# Reading a nanobody interface, one substitution at a time

The target is the UPF0102 protein EYP82_06260, a bacterial protein from the phylum Aquificota, and the chain studied here may be one domain of it.

Target sequence: MNKRKIGIQKENLAVNYLKNKGYKIIKQNFYTKYGEIDIIAKNKDTLVFIEVRSKSYNKFGTPEETINKTKQRKIINTAKIFLKNYNLDFEEIRFDVIAIFEENINHIENAFHLE

The binding site combines three surfaces: a strand running from Asn104 to Glu109, whose backbone can pair with a binder; a neighboring loop from Tyr57 to Thr62, which includes Lys59 and Phe60; and helix residues such as Tyr17 and Lys21. It therefore offers backbone hydrogen bonds, greasy and aromatic patches, and charges of both signs.

The binder is a nanobody, numbered sequentially along its chain.

Starting nanobody sequence: QVQLVESGGGLVQAGGSLRLSCAASGSISSLDVMGWYRQAPGKQRELVAVISSGGSTKYADSVEGRSTISSDNAKNTVYLQLSSLKPEDTAVYYCNALYVGRGVPRVNTYYWGQGTQVTVSS

Backbone model:
Amino acid sequence: MNKRKIGIQKENLAVNYLKNKGYKIIKQNFYTKYGEIDIIAKNKDTLVFIEVRSKSYNKFGTPEETINKTKQRKIINTAKIFLKNYNLDFEEIRFDVIAIFEENINHIENAFHLE
Amino acid sequence: QVQLVESGGGLVQAGGSLRLSCAASGSISSLDVMGWYRQAPGKQRELVAVISSGGSTKYADSVEGRSTISSDNAKNTVYLQLSSLKPEDTAVYYCNALYVGRGVPRVNTYYWGQGTQVTVSS
């Protein structure tokens, strides 16, 4: 199975879910030399940086185990570049993970924080 | 939309006690499970205790007998009473909440707080 094609499928499911929840999609697949962010969206006054994963469920719902500190730092640094280059109106920022397994969605709000 | 705010952490002597609180606020549907996890330096985040909306509880072996989780559903608040504290209990304690979706596709939503530091000195 082509991993890139599966990733596009999962990202599209995440986008559709977010739109149905009332999020406004700002940017998808934002790349910098420091990292990438799969989805950047706005929910009311909150700007949300979102990582999409194919699976990350465990028995007690500790999905942060699927995003190590190095990856978190790359996402954070990429988000800082986005904020520097885009003048958006918001009151808060948030980092989320959306894990999709067999079309079921686990949305982990505030999965990690700025240091 | 849901925010979790922890409080009650701090510095305590070995053998002492602390009560942690976690209040959920925002656009809340009924949360199905709330609880506490902790992460000591250099270690993975681990379960401490969880409580369901129906009152069922589960504790990690490491704190069973020394901890009590309780909830005030009217306030969307969960409490963790820790007693007989040991230096090994030193960690950042995180509140967690779970909303279990009932639709198709099924959507489970997990919420995490910012954490509160607990330091147990000898």
């Amino acid at each position: 199975m082509n991993k890139r094609k599966i990733g596009i499928q999962k990202e599209n499911l995440a986008v559709n879910y977010l739109k149905n929840k009332g999020y406004k999609i700002i940017k998808q697949n934002f790349y910098t030399k420091y990292g990438e962010i799969d989805i950047i969206a706005k929910n009311k006054d909150t700007l949300v940086f979102i990582e999409v994963r194919s699976k990350s469920y465990n028995k007690f719902g500790t999905p942060e185990e699927t995003i190590n500190k190095t990856k978190q730092r790359k996402i954070i640094n990429t988000a800082k570049i986005f904020l520097k280059n885009y003048n958006l109106d918001f009151e808060e920022i948030r980092f989320d993970v959306i894990a999709i397994f067999e079309e079921n969605i686990n949305h982990i709000e505030n999965a990690f924080h700025l240091e | 939309q849901v925010q979790l705010v922890e409080s009650g952490g701090g510095l305590v002597q070995a053998g002492g006690s602390l009560r942690l609180s976690c209040a959920a606020s925002g656009s809340i549907s009924s949360l199905d499970v709330m609880g506490w996890y902790r992460q000591a330096p250099g270690k993975q985040r681990e379960l401490v205790a969880v409580i369901s909306s129906g009152g069922s509880t589960k504790y990690a072996d490491s704190v069973e007998g020394r901890s009590t989780i309780s909830s005030d559903n009217a306030k969307n608040t969960v409490y963790l009473q820790l007693s007989s504290l040991k230096p090994e209990d030193t960690a950042v304690y995180y509140c967690n909440a779970l909303y279990v979706g009932r639709g198709v596709p099924r959507v489970n939503t997990y919420y995490w707080g910012q954490g509160t530091q607990v330091t147990v000195s000898s």

Its long CDR3 lies along the target strand, while framework residue Tyr37 reaches the target's Phe60 loop. All structures and binding outcomes below are computed, not measured.

## 1. p.Val33Tyr

What does p.Val33Tyr, a substitution in CDR1, do to the starting design? The variant is predicted to bind more tightly, and it becomes the best design so far. Val33 has no steady contact with the target, whereas Tyr33 lies against the target's Lys59 and Phe60. Elsewhere, the binder's Arg106 loses its contact with the target's Asn104. The likely gain is a broad aromatic side chain covering a surface that valine leaves open.

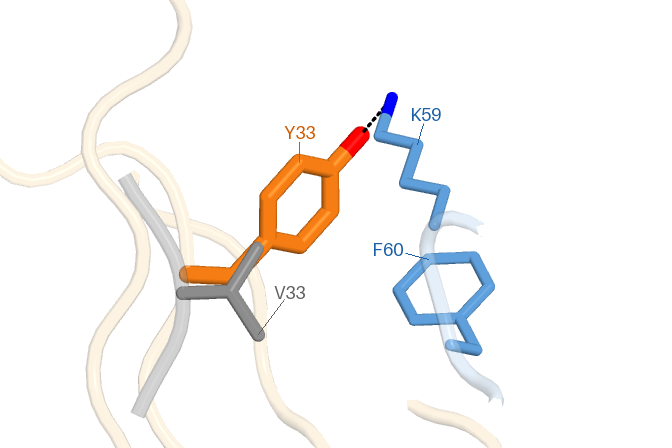
Close-up of p.Val33Tyr, with the old side chain in gray, the new one in orange and the target's Lys59 and Phe60 in blue. Only one of the repeated predictions is pictured each time, with dashes for its possible hydrogen bonds; the text counts only contacts that most of the models share.

## 2. p.Pro105Tyr

How does the design respond to p.Pro105Tyr in CDR3? The variant is expected to be a far weaker binder, so Pro105 stays. The proline only grazes the target's Glu103 and Ile105, and the model finds no reliable position for the tyrosine. Since so little contact is at stake, the loss may come from giving up proline's rigidity within the loop.

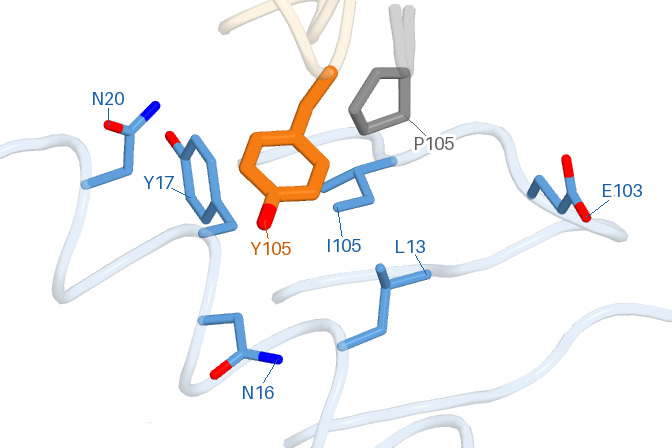
Close-up of p.Pro105Tyr with the target's Leu13, Asn16, Tyr17, Asn20, Glu103 and Ile105.

## 3. p.Lys58Met

What follows from p.Lys58Met in CDR2? Predicted binding is reduced, and Lys58 is kept. The lysine has only a marginal contact with the target's Phe60, and the methionine cannot be placed with confidence. The substitution trades a positive charge for a neutral, greasy side chain, but the contacts do not show why that should cost binding.

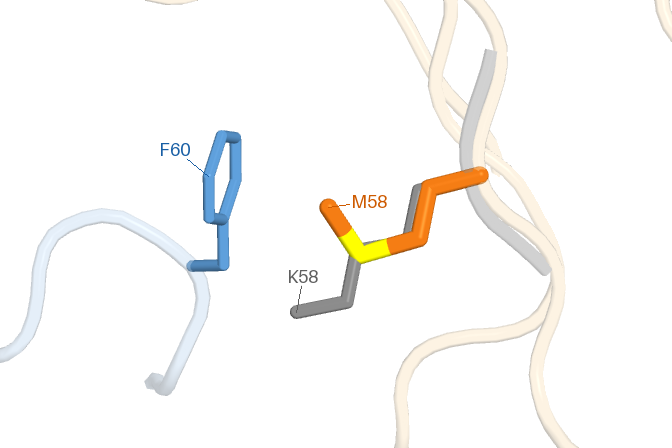
Close-up of p.Lys58Met, laid onto the earlier design's pose, with the target's Phe60.

## 4. p.Val100Asp+p.Pro105Trp+p.Tyr111Phe

What do three CDR3 substitutions, p.Val100Asp+p.Pro105Trp+p.Tyr111Phe, do together? They are predicted to destabilize the complex severely, and none is carried forward. Before the change, Val100 lightly meets the target's Lys59, Pro105 grazes Glu103 and Ile105, and Tyr111 rests against Glu109. Afterward, none of the three new side chains has a dependable position. Losing Pro105 again coincides with a large drop, but the three effects cannot be separated here.

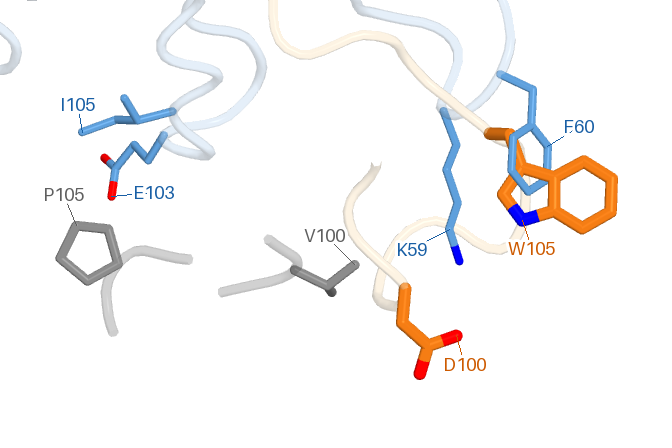
Close-up of p.Pro105Trp and p.Val100Asp, laid onto the earlier design's pose, with the target's Lys59, Phe60, Glu103 and Ile105.

## 5. p.Val107Arg

Can CDR3 accommodate p.Val107Arg? The variant is predicted to bind far more weakly, and Val107 remains. This valine sits against the target's Tyr17 and Ile105, a largely nonpolar setting. The arginine has no trustworthy placement there. A long, charged side chain probably suits this spot poorly.

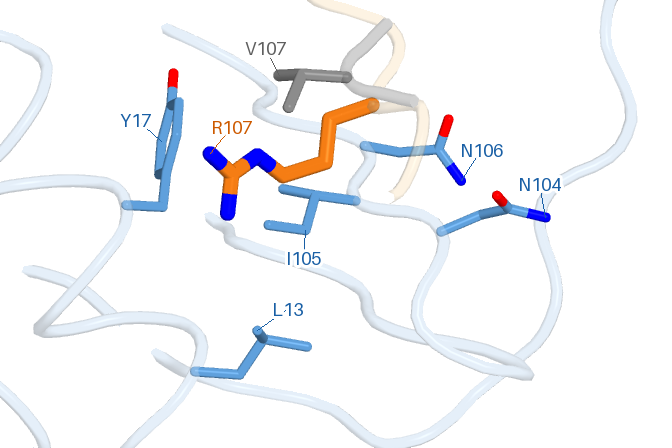
Close-up of p.Val107Arg, laid onto the earlier design's pose, with the target's Leu13, Tyr17, Asn104, Ile105 and Asn106.

## 6. p.Leu98Tyr

What is the effect of p.Leu98Tyr, at the start of CDR3? It is expected to make a weaker binder, so Leu98 stays in the best design so far. The leucine lies along the target's Lys59, but the model is unsure where the tyrosine goes. The larger aromatic side chain may simply not fit where the leucine does.

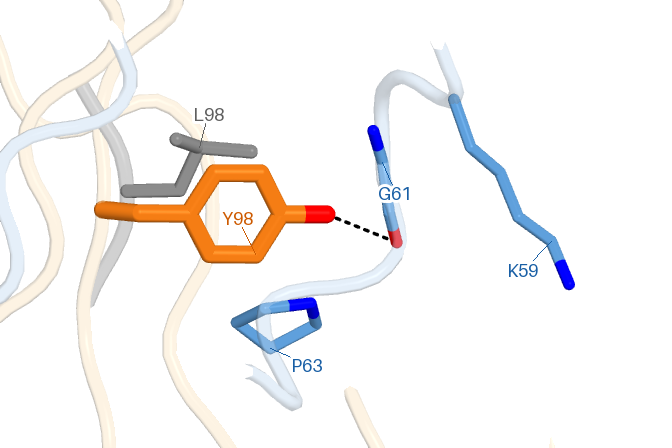
Close-up of p.Leu98Tyr with the target's Lys59, Gly61 and Pro63.

## 7. p.Val100Glu

What changes with p.Val100Glu in CDR3? Predicted binding is greatly improved, and the variant becomes the best design so far. Val100 has only a slight contact with the target's Lys59; Glu100 forms a salt bridge with it. The binder's Arg45, in the framework, also gains a salt bridge with the target's Glu64 and a contact with Thr62, while Gln114 loses its contact with His113. The pairing of opposite charges at Lys59 is the likeliest source of the gain.

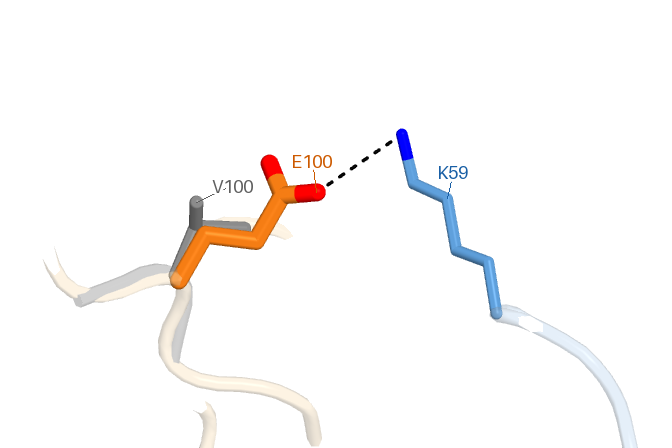
Close-up of p.Val100Glu with the target's Lys59.

## 8. p.Leu98Ile+p.Tyr99Lys+p.Arg106Ser

How does the CDR3 trio p.Leu98Ile+p.Tyr99Lys+p.Arg106Ser fare? It is predicted to stabilize the complex, and all three substitutions are carried forward. Ile98 keeps the contact with the target's Lys59 and adds Phe60. Lys99 replaces a tyrosine that had no steady contact, but it comes near the target's Lys21, where two positive charges should repel. Ser106 keeps the strand pairing with the target's Ile105 and adds hydrogen bonds to Asn104 from both its backbone and its side chain.

Nearby, Pro105 now rests against the target's Glu103 and Asn104, and Tyr110 gains a hydrogen bond to Asn106. The improvement belongs to the trio; no single member can claim it.

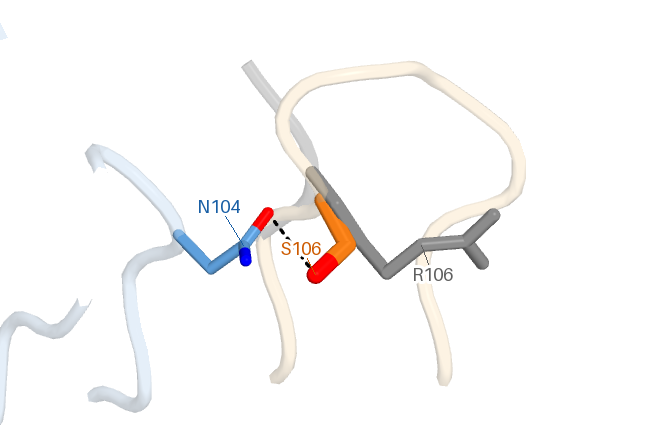
Close-up of p.Arg106Ser with the target's Asn104.

## 9. p.Tyr33Arg

What happens when CDR1 takes p.Tyr33Arg? The variant is predicted to bind far more weakly, and Tyr33 is retained. By now the tyrosine both hydrogen-bonds to the target's Lys59 and lies against Lys59 and Phe60. The arginine has no settled position in the model. Loss of the aromatic ring is a plausible reason.

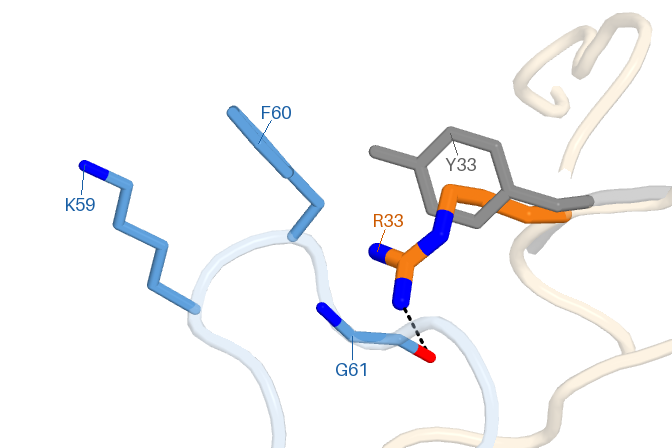
Close-up of p.Tyr33Arg with the target's Lys59, Phe60 and Gly61.

## 10. p.Lys58Arg+p.Ile98Leu+p.Tyr111Phe

What do the milder exchanges p.Lys58Arg+p.Ile98Leu+p.Tyr111Phe do, one in CDR2 and two in CDR3? Predicted binding is reduced, and none is adopted. Arg58 touches the target's Phe60 as lightly as Lys58 does. Leu98 keeps the contact with Lys59 but loses the one with Phe60 that Ile98 makes. Phe111 still rests against Glu109, without tyrosine's hydroxyl. The lost Phe60 contact is the clearest difference, though the result cannot be pinned on it.

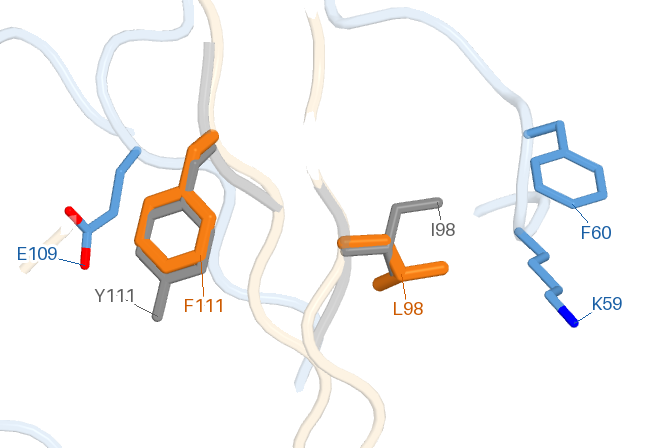
Close-up of p.Ile98Leu and p.Tyr111Phe with the target's Lys59, Phe60 and Glu109.

## 11. p.Val50Ile

Does the small enlargement p.Val50Ile matter in CDR2? It is expected to make a far weaker binder, and Val50 stays. Both valine and isoleucine lie against the target's Phe60, so the listed contact does not explain the size of the loss. The added bulk may be poorly tolerated, but that is only a guess.

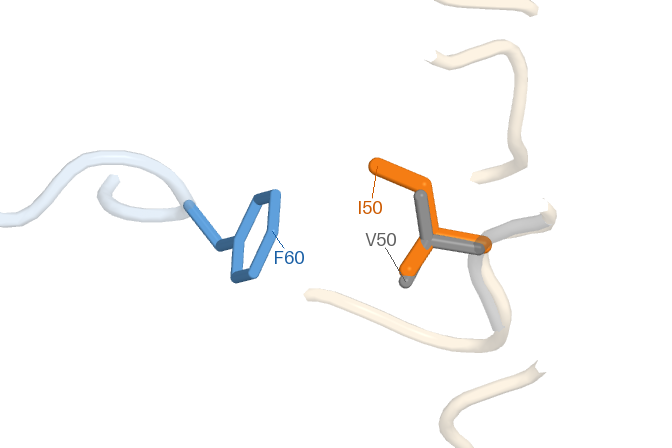
Close-up of p.Val50Ile, with the old binder laid onto the new pose, and the target's Phe60.

## 12. p.Thr109Leu

What does p.Thr109Leu do in CDR3? Predicted binding is essentially unchanged, and the best design so far keeps Thr109. The threonine touches the target's His107 and Glu109, while the leucine keeps only His107. Elsewhere, Glu100 gains a contact with Lys59, and Lys99 is no longer close to the target's Lys21. These small gains and losses may roughly cancel.

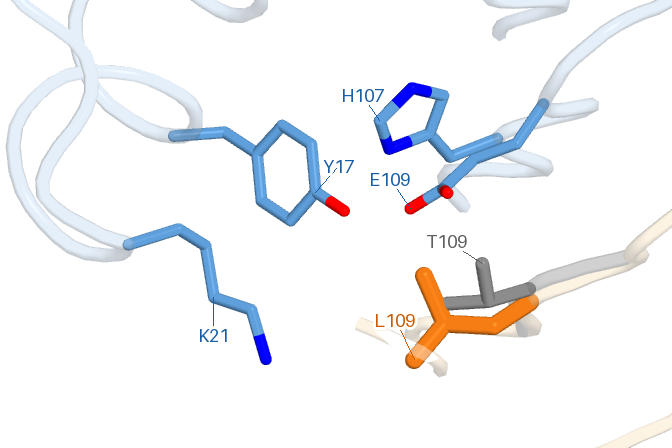
Close-up of p.Thr109Leu with the target's Tyr17, Lys21, His107 and Glu109.

## 13. p.Tyr110Gly

How much depends on the CDR3 side chain removed by p.Tyr110Gly? The variant is predicted to destabilize the complex strongly, so Tyr110 remains. The tyrosine lies against the target's Tyr57, Lys59, Asn106 and Ile108 and hydrogen-bonds to Asn106, while its backbone pairs with His107 and Glu109. Glycine has no side chain to replace those contacts, and even its position is uncertain in the model. Loss of the large aromatic group probably accounts for much of the drop.

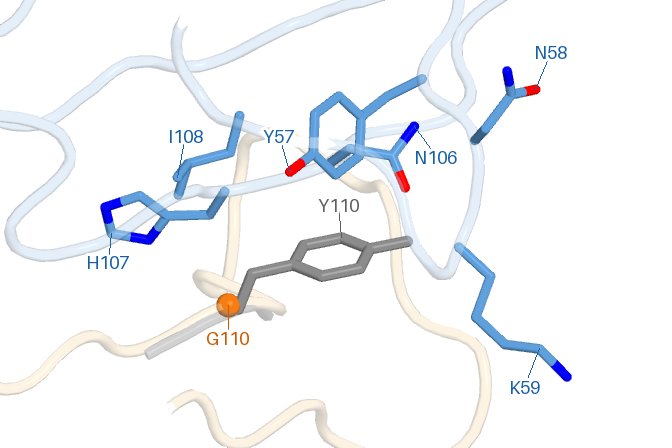
Close-up of p.Tyr110Gly, laid onto the earlier design's pose, with the target's Tyr57, Asn58, Lys59, Asn106, His107 and Ile108.

## 14. p.Ser106Asp

Can an acidic side chain replace the CDR3 serine in p.Ser106Asp? Predicted binding falls sharply, and Ser106 stays. The serine hydrogen-bonds to the target's Asn104 through both backbone and side chain, and its backbone pairs with Ile105. None of this is reliably modelled with aspartate. A small, neutral side chain seems to suit this position better than a charged one.

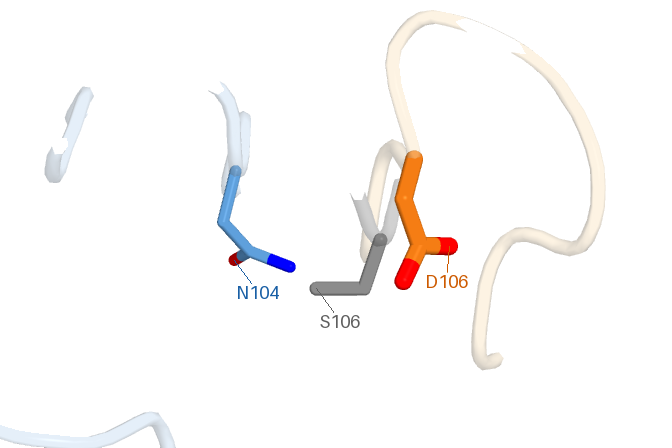
Close-up of p.Ser106Asp with the target's Asn104.

## 15. p.Lys58Glu+p.Pro105Ala+p.Tyr110Leu

What is the combined effect of p.Lys58Glu+p.Pro105Ala+p.Tyr110Leu, one substitution in CDR2 and two in CDR3? The variant is expected to be a much weaker binder, and all three are set aside. Lys58 offers only a faint contact with the target's Phe60, but Pro105 rests against Glu103 and Asn104, and Tyr110 holds the broad set of contacts described above. None of the replacements has a reliable position. Losing Tyr110's aromatic ring may contribute, but this trio cannot apportion the damage.

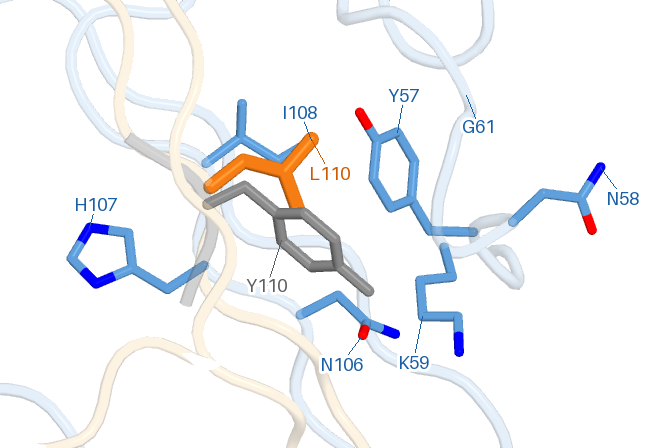
Close-up of p.Tyr110Leu, laid onto the earlier design's pose, with the target's Tyr57, Asn58, Lys59, Gly61, Asn106, His107 and Ile108.

## 16. p.Tyr33Asp

Might p.Tyr33Asp in CDR1 exploit the positive charge of the target's Lys59? The variant is predicted to bind far more weakly, and Tyr33 is kept. The tyrosine's hydrogen bond to Lys59 and its contacts with Lys59 and Phe60 give way to an aspartate without a confident placement. An opposite charge apparently does not make up for the missing aromatic ring.

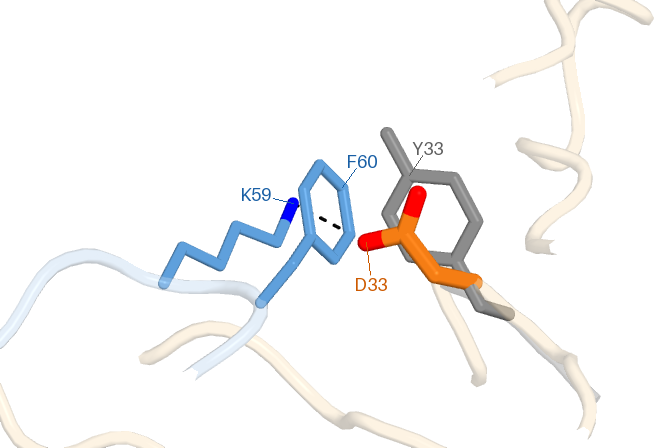
Close-up of p.Tyr33Asp with the target's Lys59 and Phe60.

## 17. p.Pro105Val

Is another compact, nonpolar residue enough in p.Pro105Val, within CDR3? Predicted binding is greatly reduced, so Pro105 remains. The proline touches the target's Glu103 and Asn104; the valine shifts to Ile105. The backbone hydrogen bond from Ser106 to Asn104 disappears, as does Gln114's contact with His113. Valine is more flexible than proline in its backbone, which may disturb the neighboring residues.

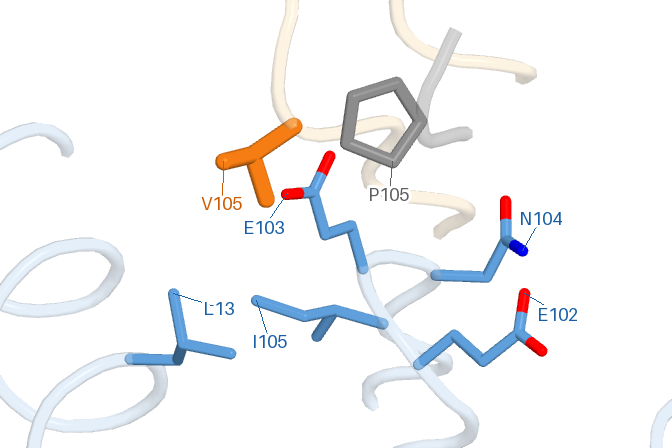
Close-up of p.Pro105Val with the target's Leu13, Glu102, Glu103, Asn104 and Ile105.

## 18. p.Tyr33Asp+p.Ile98Leu+p.Ser106Arg

What if p.Tyr33Asp+p.Ile98Leu+p.Ser106Arg change CDR1 and CDR3 together? The complex is predicted to be destabilized, and none of the three is carried forward. Asp33 now forms a salt bridge with the target's Lys59, and Lys58 gains a contact with Phe60. Against that, Leu98 loses Phe60, and Arg106 keeps its pairing with Ile105 but loses both hydrogen bonds to Asn104. Pro105's contacts with Glu103 and Asn104 and Tyr110's hydrogen bond to Asn106 also vanish. The losses appear to outweigh the new salt bridge, with no way to divide the blame.

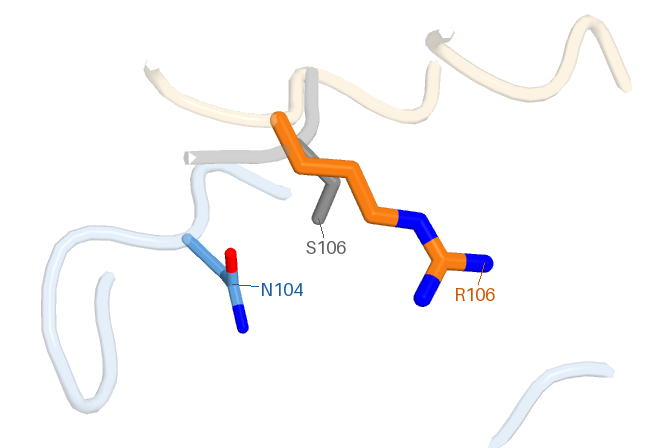
Close-up of p.Ser106Arg with the target's Asn104.

## 19. p.Thr109Ser

What does the slight trimming p.Thr109Ser do in CDR3? The variant is predicted to bind far more weakly, and Thr109 stays. Threonine rests against the target's His107 and Glu109, while serine, which keeps the hydroxyl but lacks the methyl group, has no dependable position. The missing bulk is a reasonable suspect, since the larger leucine leaves predicted binding unchanged.

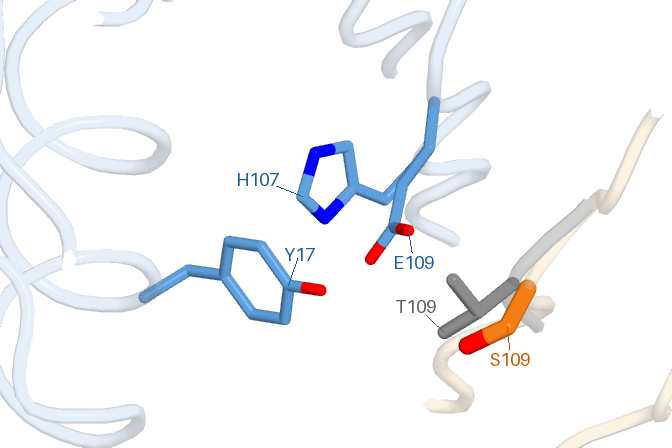
Close-up of p.Thr109Ser with the target's Tyr17, His107 and Glu109.

## The final design

The overall best is the variant from section 8. It differs from the starting design by p.Val33Tyr+p.Leu98Ile+p.Tyr99Lys+p.Val100Glu+p.Arg106Ser, and is predicted to bind far more tightly.

Final nanobody sequence: QVQLVESGGGLVQAGGSLRLSCAASGSISSLDYMGWYRQAPGKQRELVAVISSGGSTKYADSVEGRSTISSDNAKNTVYLQLSSLKPEDTAVYYCNAIKEGRGVPSVNTYYWGQGTQVTVSS

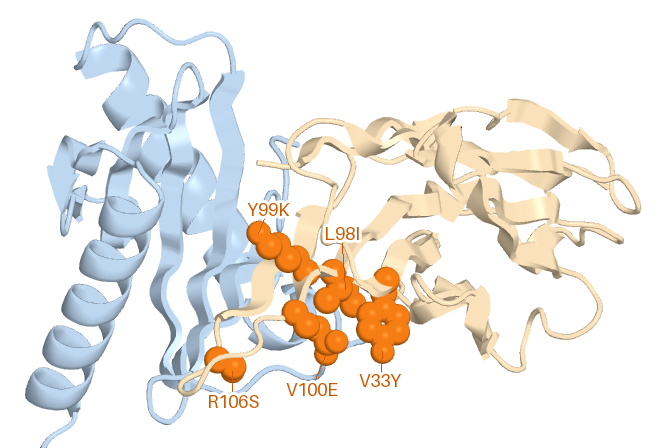
The whole final complex, with the target in pale blue, the binder in pale orange and the side chains that differ from the start as orange spheres.

## What this target wants from a binder

The predictions favor a CDR3 that pairs backbone to backbone with the target strand, supported by side chains that cover the Lys59–Phe60 loop. Tyrosine suits position 33, where arginine and aspartate each fail badly alone. Tyrosine also suits position 110, where glycine is very costly. Glutamate at 100 is the clearest charge match, facing the target's Lys59; aspartate there was tried only alongside other changes, so it remains unresolved.

Compact nonpolar residues fit best at 50 and 107: isoleucine at 50 and arginine at 107 are both strongly disfavored. Position 109 accepts threonine or leucine but not serine. Proline at 105 looks important, since tyrosine and valine each cause a large predicted loss on their own.

Other lessons are softer. Serine at 106 and isoleucine at 98 arrived together with lysine at 99, so their separate value is unknown, although aspartate at 106 and tyrosine at 98 are each unfavorable alone. Lysine at 99 sits near the target's Lys21 and may not help. Lysine at 58 is preferred over methionine for reasons the contacts leave unclear, and phenylalanine at 111 has not been isolated.

Overall, the predictions advise against removing the aromatic rings at 33 and 110, replacing Pro105, or placing a charge at 106 or 107.